# Side-chain swaps in a minibinder against a gamma-butyrobetaine hydroxylase-like N-terminal domain

The target is a gamma-butyrobetaine hydroxylase-like N-terminal domain-containing protein from Gammaproteobacteria.

Target sequence: MYIVNKLHYHTVSKALDIYFDDDQVFTLSCEYLRTHSPSAEVQGHGNQSKDPLNLVLNKQEVAIKKLEPVGHYAVRLIFDDGHDSGLYSWQYLRALSEEKAERWQRYQARIEEYHANQDRIPIKFTP

Starting binder: QKYKEPYKEGGYYLNIDLENNIVWLEKGSDDDDDEIEVYLFPPDAEDIDEFKDKDGIKELFEEMKKLVQ

In silico complex, binder last:
């Protein structure tokens, strides 16, 4: 069971340092946290994937306004875009931290695919 | 009991959530700060009975500051 003993938020770089009781420290950006929020708004109903069902866009400048511990095993992150429904368990924060490279790569690929589809001009052909 | 407003002294905020029996210490929560630090304590730090009066809250605050300094 992972336990967090300190959260250190840097307002200028918009990054969160997460200190676990096994002496590991991870740094996660606000954009990554926001786009991978555990909220139903982001994850979607019935999500069985490690990736959120809903693709959250345009959060490069989002910041955390408040960190609110909830119970002994989670923190609520309140973002300056009004998103406050994500309850980040220590286990989820650990998973996000350890799998950051893979999750971020998949998110970026989804963003590129989204933009590629936006740039296409439909060509209609009559058989 | 409702100690939902932080006890504040010396740039530190002691937060008490009686509904969930948790206590945490914050530093730098003001708008002008570049850093926000939240110190979380082990689950066995939930002896809330020591928060029964103002002197007990201050004593806990001083003990928690020692743990993070």
């Amino acid at each position: 069971m992972y336990i967090v003993n300190k959260l250190h938020y840097h307002t200028v770089s918009k990054a969160l340092d997460i200190y676990f009781d096994d002496d590991q420290v991870f740094t996660l950006s606000c954009e990554y946290l926001r786009t991978h929020s555990p909220s139903a708004e982001v994850q979607g109903h019935g999500n069985q994937s490690k990736d959120p069902l809903n693709l959250v866009l345009n959060k490069q400048e989002v910041a955390i306004k408040k960190l609110e511990p909830v119970g002994h095993y989670a923190v609520r992150l309140i973002f300056d875009d009004g998103h406050d429904s994500g309850l980040y368990s220590w286990q989820y924060l650990r998973a996000l931290s350890e799998e950051k490279a893979e999750r971020w790569q998949r998110y970026q690929a989804r963003i590129e695919e989204y933009h590629a589809n936006q740039d296409r001009i439909p060509i209609k052909f009559t058989p | 009991q409702k100690y939902k407003e932080p006890y504040k002294e010396g740039g530190y905020y002691l937060n008490i959530d009686l509904e969930n029996n948790i206590v945490w210490l914050e530093k730098g929560s003001d708008d002008d700060d570049d850093e926000i630090e939240v110190y979380l304590f082990p689950p066995d730090a939930e002896d809330i009975d020591e928060f029964k009066d103002k002197d007990g809250i201050k004593e806990l605050f001083e003990e928690m500051k020692k743990l993070v300094q």

Every structure here is computer-generated, and every effect on binding is predicted from those structures rather than measured.

## p.Ile22Val, p.Glu26Asp and p.Pro43Ala

This candidate is predicted to bind about as well as the starting design, which remains the parent. The binder's Ile22 lies against target residues Pro69 to His72, while the shorter valine reaches only Pro69 and Gly71. Ala43 loses most of proline's contact with target His72, and Asp26 gives up a marginal one. A new hydrogen bond from binder Asp44 to that histidine may compensate.

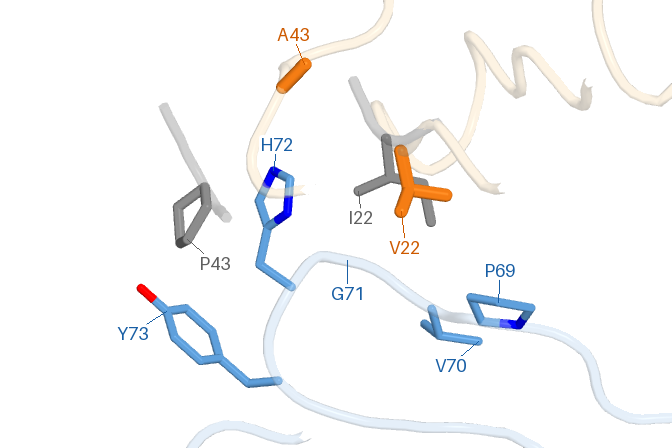
p.Ile22Val and p.Pro43Ala beside target Pro69 to Tyr73, with old side chains gray, new ones orange and target residues blue. The close-ups each come from a single predicted structure, whose polar contacts are dashed; some don't hold up in repeat predictions, and the text doesn't count them.

## p.Asp33Gly, p.Asp34Glu, p.Tyr39Ala and p.Leu40His

The modelled interaction gets much weaker, and no reliable placement emerges. In the parent, the binder's fourth strand pairs with the target's Asn5 to Tyr9 strand. From there Leu40 sits among target Val4, Leu7, Pro69 and Trp90, and Tyr39 rests on target Lys6. Putting polar histidine in a greasy site and removing the tyrosine ring could both be costly, though the two loop swaps may contribute.

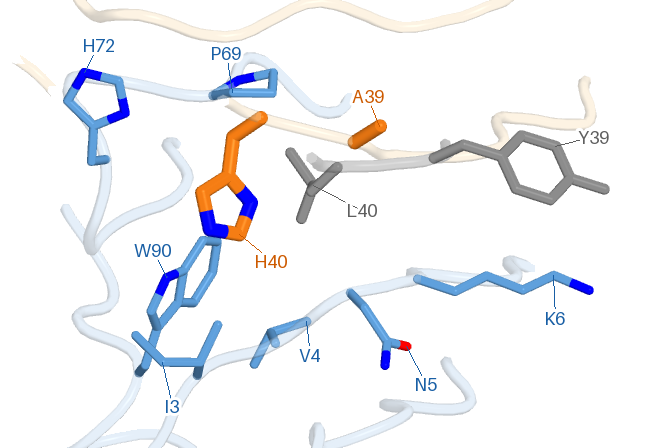
p.Leu40His and p.Tyr39Ala, overlaid on the parent's pose, near target Val4, Lys6, Pro69 and Trp90.

## p.Lys4Tyr, p.Ile22Thr, p.Trp24Phe and p.Glu35Asp

These swaps are predicted to strengthen binding, and the candidate becomes the parent. The binder's Glu35 hydrogen-bonds to target His8 and His10. The shorter aspartate keeps the His8 bond, lies against Tyr9 and His10, and bonds to both side chain and backbone of Thr11, suggesting a closer fit.

On the binder's third strand, Phe24 retains target Pro69, and Thr22 covers Pro69 to Gly71. Binder Asn20 now meets target Val70 and forms a backbone hydrogen bond with Gly71, although binder Asp17 approaches the like-charged target Glu68. Tyr4 makes no lasting contact. No single swap can claim the gain.

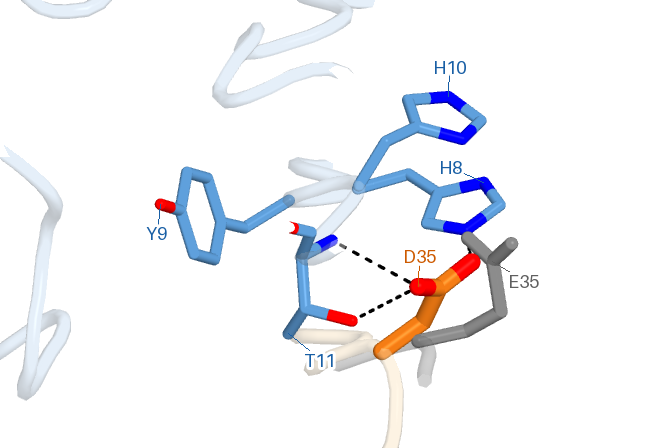
p.Glu35Asp beside target His8, Tyr9, His10 and Thr11.

## p.Ile36Gln, p.Leu40Ile and p.Phe41Tyr

The candidate underperforms the parent in silico. Binder Gln36 gains a hydrogen bond to the backbone of target Lys65 but loses isoleucine's contact with target Leu67. Ile40, branched closer to its backbone than leucine, keeps target Trp90 but no longer packs against Val4, Asn5 or Pro69. Tyr41 leaves target Ile3 and Asn5. Backbone pairing survives at 36 and 40, so poorer packing is the likely cost.

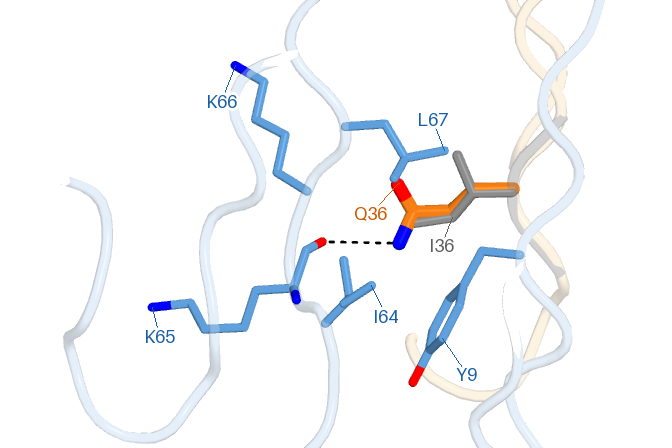
p.Ile36Gln near target Tyr9, Lys65 and Leu67.

## p.Asp17Asn, p.Asp34Thr, p.Asp35Ala and p.Val38Thr

By the model, this candidate is far less likely to bind, and its position is unresolved. Alanine cannot make binder Asp35's side-chain hydrogen bonds to target His8 and Thr11, and threonine adds a hydroxyl where Val38 meets the nonpolar target Leu67. Asn17 should relieve repulsion from target Glu68, but any benefit is hidden.

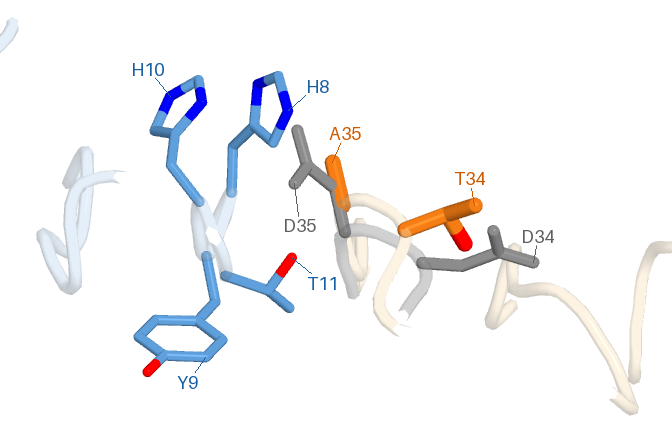
p.Asp35Ala and p.Asp34Thr beside target His8 to Thr11.

## p.Phe24Leu, p.Asp34Gln and p.Leu40Asn

Predicted binding falls sharply, leaving no trustworthy complex. Binder Asp34 only grazes target Thr11, so the other swaps are likelier causes. Asparagine is near leucine's size but puts an amide into the nonpolar site by target Trp90, while Leu24 removes the ring resting on target Pro69.

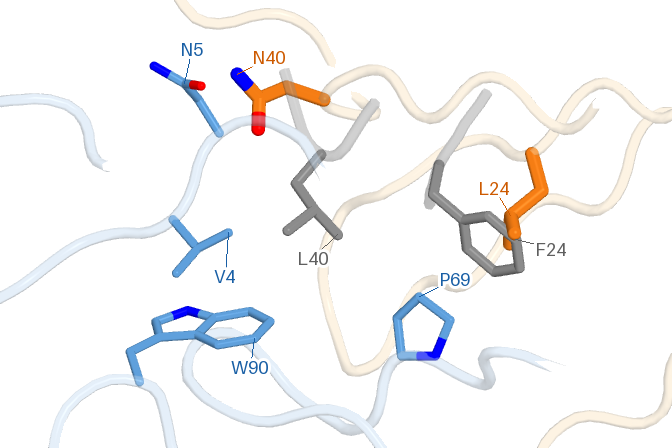
p.Leu40Asn and p.Phe24Leu, overlaid on the parent's pose, near target Val4, Asn5, Pro69 and Trp90.

## p.Asn21Ser, p.Val38Gly, p.Tyr39Phe and p.Val68Glu

This candidate is predicted to bind far worse, with no dependable arrangement on the target. Binder Val38 pairs with the backbone of target Leu7 and packs against Leu67. Glycine removes that side chain and tends to destabilize strands, making it a plausible cause. Phe39 loses only a hydroxyl, and the parent's Asn21 and Val68 merely skim the target.

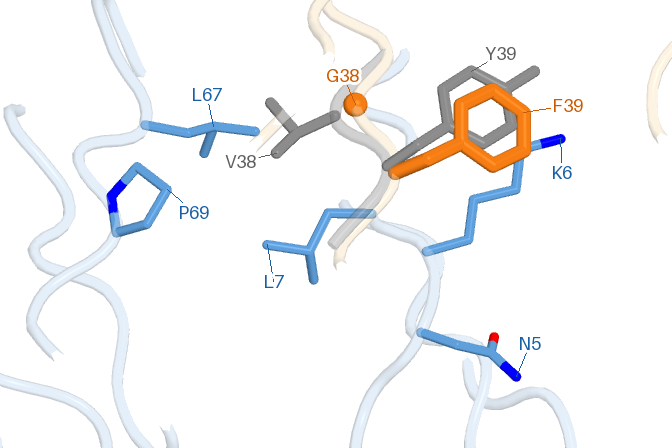
p.Val38Gly and p.Tyr39Phe near target Lys6, Leu7 and Leu67.

## p.Leu18Phe, p.Phe24Trp and p.Asp35Glu

The modelled interaction gets weaker with the starting residues restored at binder positions 24 and 35. Glu35 bonds to target His8 and His10 but loses Thr11. Trp24 still meets target Pro69, yet binder Asn20 releases target Val70 and Gly71. This supports the Phe24 and Asp35 pair without separating them, and Phe18, though off the interface, could also matter.

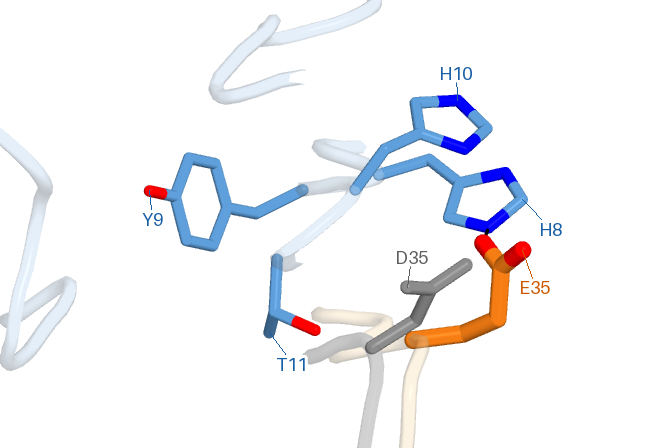
p.Asp35Glu beside target His8 to Thr11.

## p.Asp32Glu, p.Pro43Phe and p.Lys54Asp

The candidate outperforms the parent in silico and replaces it. In the binder's loops, Glu32 brushes target Thr11 as aspartate did, and Phe43 gains a slight contact with target His72. Helix residue 54 stays off the interface. Binder Asp44 gains a hydrogen bond to target His72, but binder Phe41 loses its packing and Asp35 loses a bond, so the contacts do not clearly explain the gain.

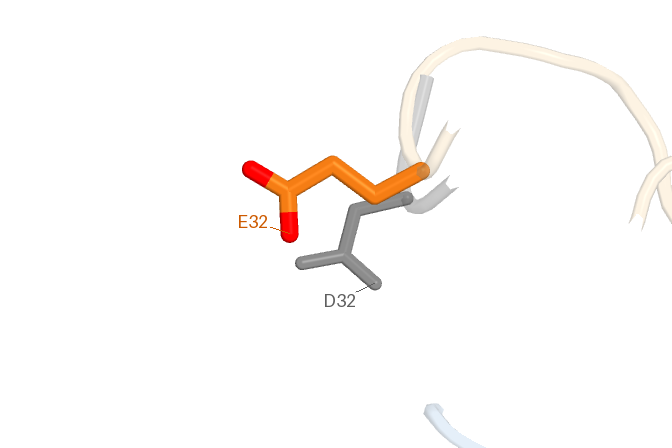
p.Asp32Glu, with no target residue near enough to draw.

## p.Asn21Lys, p.Ile48Lys and p.Leu67Glu

These swaps are predicted to weaken binding greatly. None of the new side chains holds a contact with the target, but binder Asn20 loses target Val70 and binder Asp44 loses target His72. Charges replacing nonpolar residues in both helices may disturb the binder's own fold, an indirect explanation that the contacts cannot confirm.

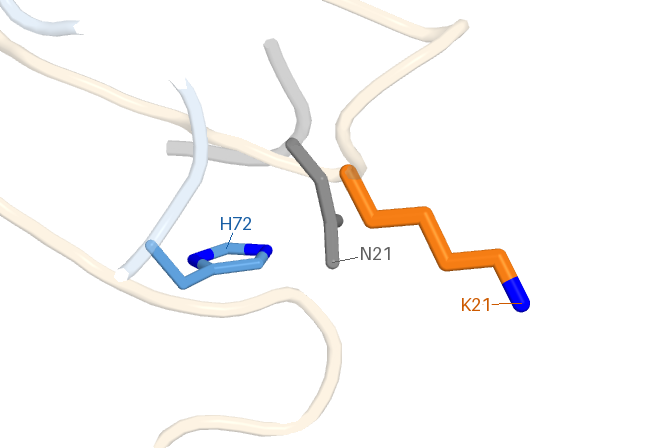
p.Asn21Lys near target His72, with the parent overlaid on the candidate's pose.

## p.Asp33Gly, p.Tyr39Phe, p.Phe43Gln and p.Asp44Gly

Predicted binding is essentially unchanged, and the parent stays. Binder Phe39 rests on target Lys6 as tyrosine does, so the hydroxyl seems dispensable. Gly33 and Gln43 make only glancing contacts. Gly44 loses the bond to target His72, perhaps offset by a new salt bridge from binder Lys2 to target Glu68 and a bond from binder Thr22 to the backbone of target Gly71.

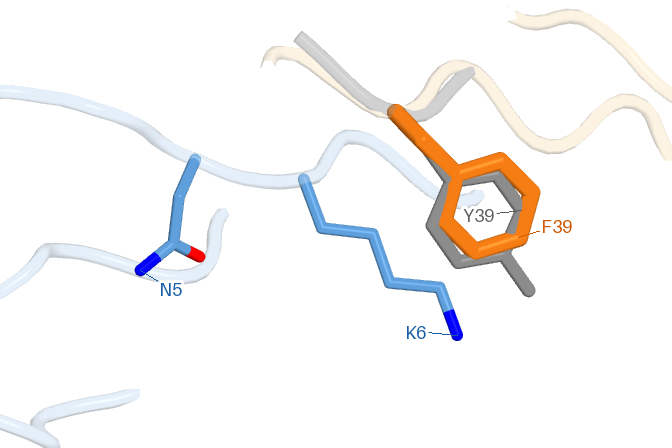
p.Tyr39Phe beside target Asn5 and Lys6.

## p.Phe24Leu, p.Asp33Pro and p.Phe43Met

The model makes this candidate much less likely to bind. Binder Leu24 fails to reach target Pro69, and binder Asn20 loses target Val70 and Gly71. Aromatic rings stack well on proline, which may explain why both Leu24 candidates fare badly. Met43 sheds only a faint contact, though Pro33 could also constrain its loop.

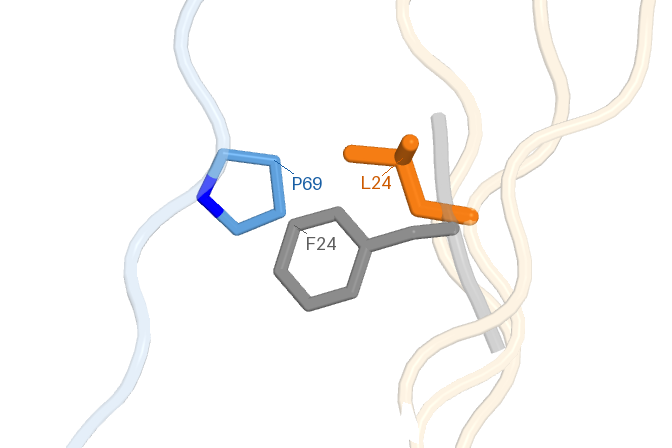
p.Phe24Leu beside target Pro69.

## p.Asp33Leu, p.Asp35Ser, p.Ile36Arg and p.Glu37Arg

The modelled interaction becomes far weaker, with no convincing binding position. The binder's Glu37 forms a salt bridge with target Lys6, which arginine would be expected to repel. Arg36 brings charge to the site between target Tyr9 and Leu67, and Ser35 lacks the carboxylate that bonds to target His8. Any of these could be responsible.

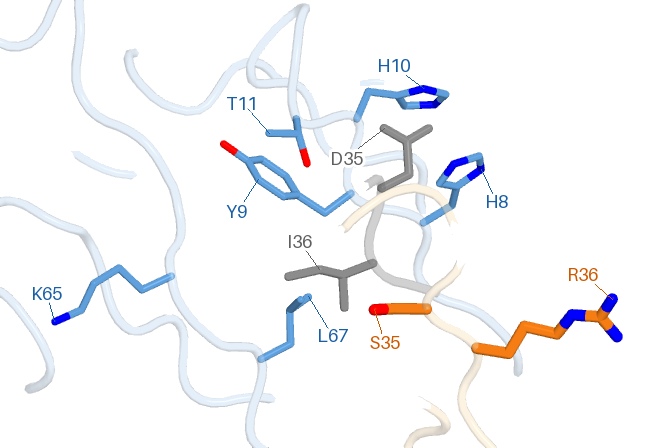
p.Asp35Ser and p.Ile36Arg, overlaid on the parent's pose, near target His8 to Thr11 and Leu67.

## p.Tyr13Lys, p.Asp49Asn and p.Phe51Val

This candidate is predicted to bind better and becomes the parent. Binder position 13 lies in the second strand, and 49 and 51 in the first helix. None has a lasting target contact before or after, so the interface offers no explanation. An effect on the binder's fold is possible.

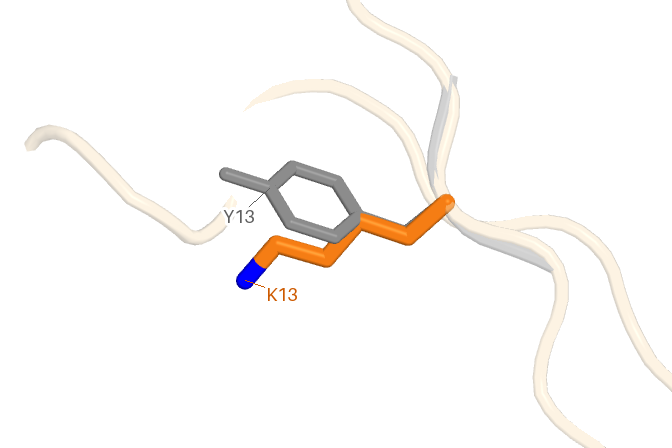
p.Tyr13Lys, with no target residue near enough to draw.

## p.Asp34Gly, p.Pro42Leu and p.Gly56Asp

Together these swaps are predicted to weaken binding. Binder Gly34 gains a backbone hydrogen bond to target Thr11, Leu42 presses on target His72, which proline only grazed, and Asp56 stays clear. However, binder Asn20 loses target Val70 and its backbone bond with Gly71, a loss that may outweigh the additions.

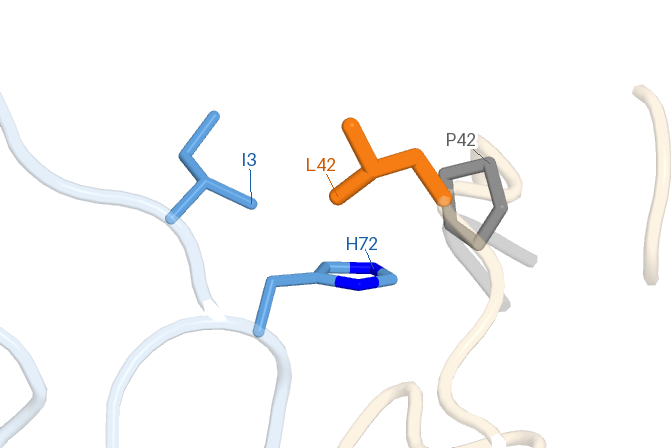
p.Pro42Leu near target Ile3 and His72.

## p.Asp34Gly, p.Pro42Leu and p.Ile48Lys

This candidate also underperforms in silico. Binder Gly34 and Leu42 make the same new contacts, and Lys48 makes none. Binder Asn20 now leans on target Gly71 but again loses the backbone bond and Val70. The repeat points to the two shared swaps without telling them apart.

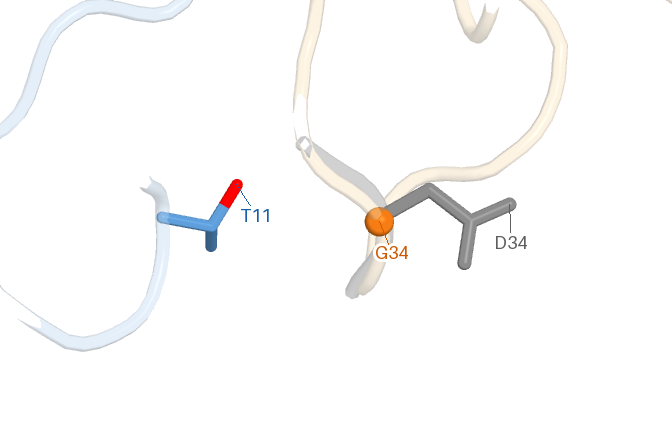
p.Asp34Gly beside target Thr11.

## p.Asn20Arg, p.Thr22Met, p.Asp33Leu and p.Leu40Val

The prediction is for far worse binding. Binder Val40 keeps its backbone bond to target Asn5 but seems too short to fill the site by Val4, Pro69 and Trp90. Arg20 loses asparagine's hold on target Val70 and Gly71, and Met22 retains only Gly71. Leu33 preserves a backbone bond to target Thr11, so the loss probably comes from the other three.

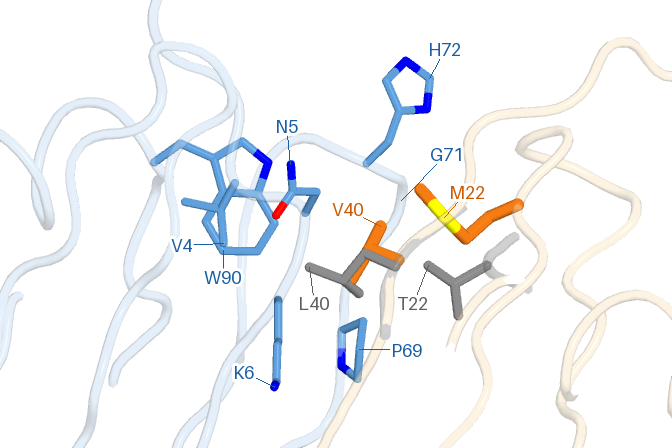
p.Leu40Val and p.Thr22Met near target Val4, Pro69, Gly71 and Trp90.

## p.Asn21Gln, p.Asp34Tyr and p.Ile36Leu

The modelled interaction gets much weaker. Binder Leu36 keeps its backbone bond and packing with target Tyr9 but loses Leu67, suggesting that shape matters as well as greasiness. Gln21 and Tyr34 remain peripheral, and binder Asp44 loses target His72. These modest changes only partly explain so large a drop.

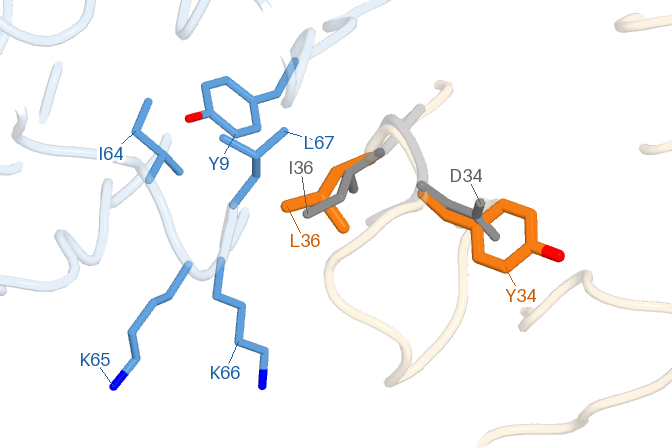
p.Ile36Leu and p.Asp34Tyr near target Tyr9 and Ile64 to Leu67.

## The final design and what the target wants

The best design is the last parent, which is predicted to bind far better than the start and has a confidently modelled interface. It carries p.Lys4Tyr, p.Tyr13Lys, p.Ile22Thr, p.Trp24Phe, p.Asp32Glu, p.Glu35Asp, p.Pro43Phe, p.Asp49Asn, p.Phe51Val and p.Lys54Asp.

Final binder: QKYYEPYKEGGYKLNIDLENNTVFLEKGSDDEDDDIEVYLFPFDAEDINEVKDDDGIKELFEEMKKLVQ

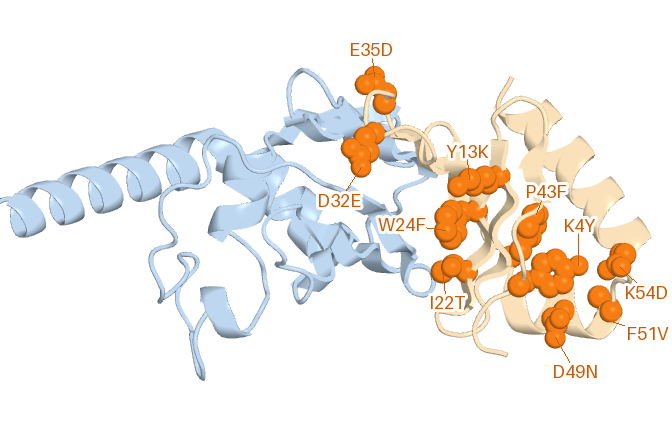
The final complex, with the target pale blue, the binder pale orange and side chains that differ from the start as orange spheres.

Because swaps came in groups, individual preferences are inferences. The predictions favor a binder strand that pairs with target Asn5, Leu7 and Tyr9 and carries well-fitted nonpolar side chains: Ile36 and Val38 toward target Leu67, and Leu40 toward Val4, Pro69 and Trp90. They also favor a short acid at binder position 35 for target His8 and Thr11, an acid at 37 for target Lys6, and an aromatic ring at 39.

Along target Pro69 to Gly71, the favored arrangement is binder Phe24 over the proline, a compact residue such as threonine at 22, and Asn20 with its backbone bond to Gly71. Extra contact with target His72 seems less important.

The predictions argue against polar, shortened or differently branched residues at binder positions 36, 38 and 40, against losing the ring at 24 or the acids at 35 and 37, and against charges in place of the nonpolar helix residues Ile48 and Leu67.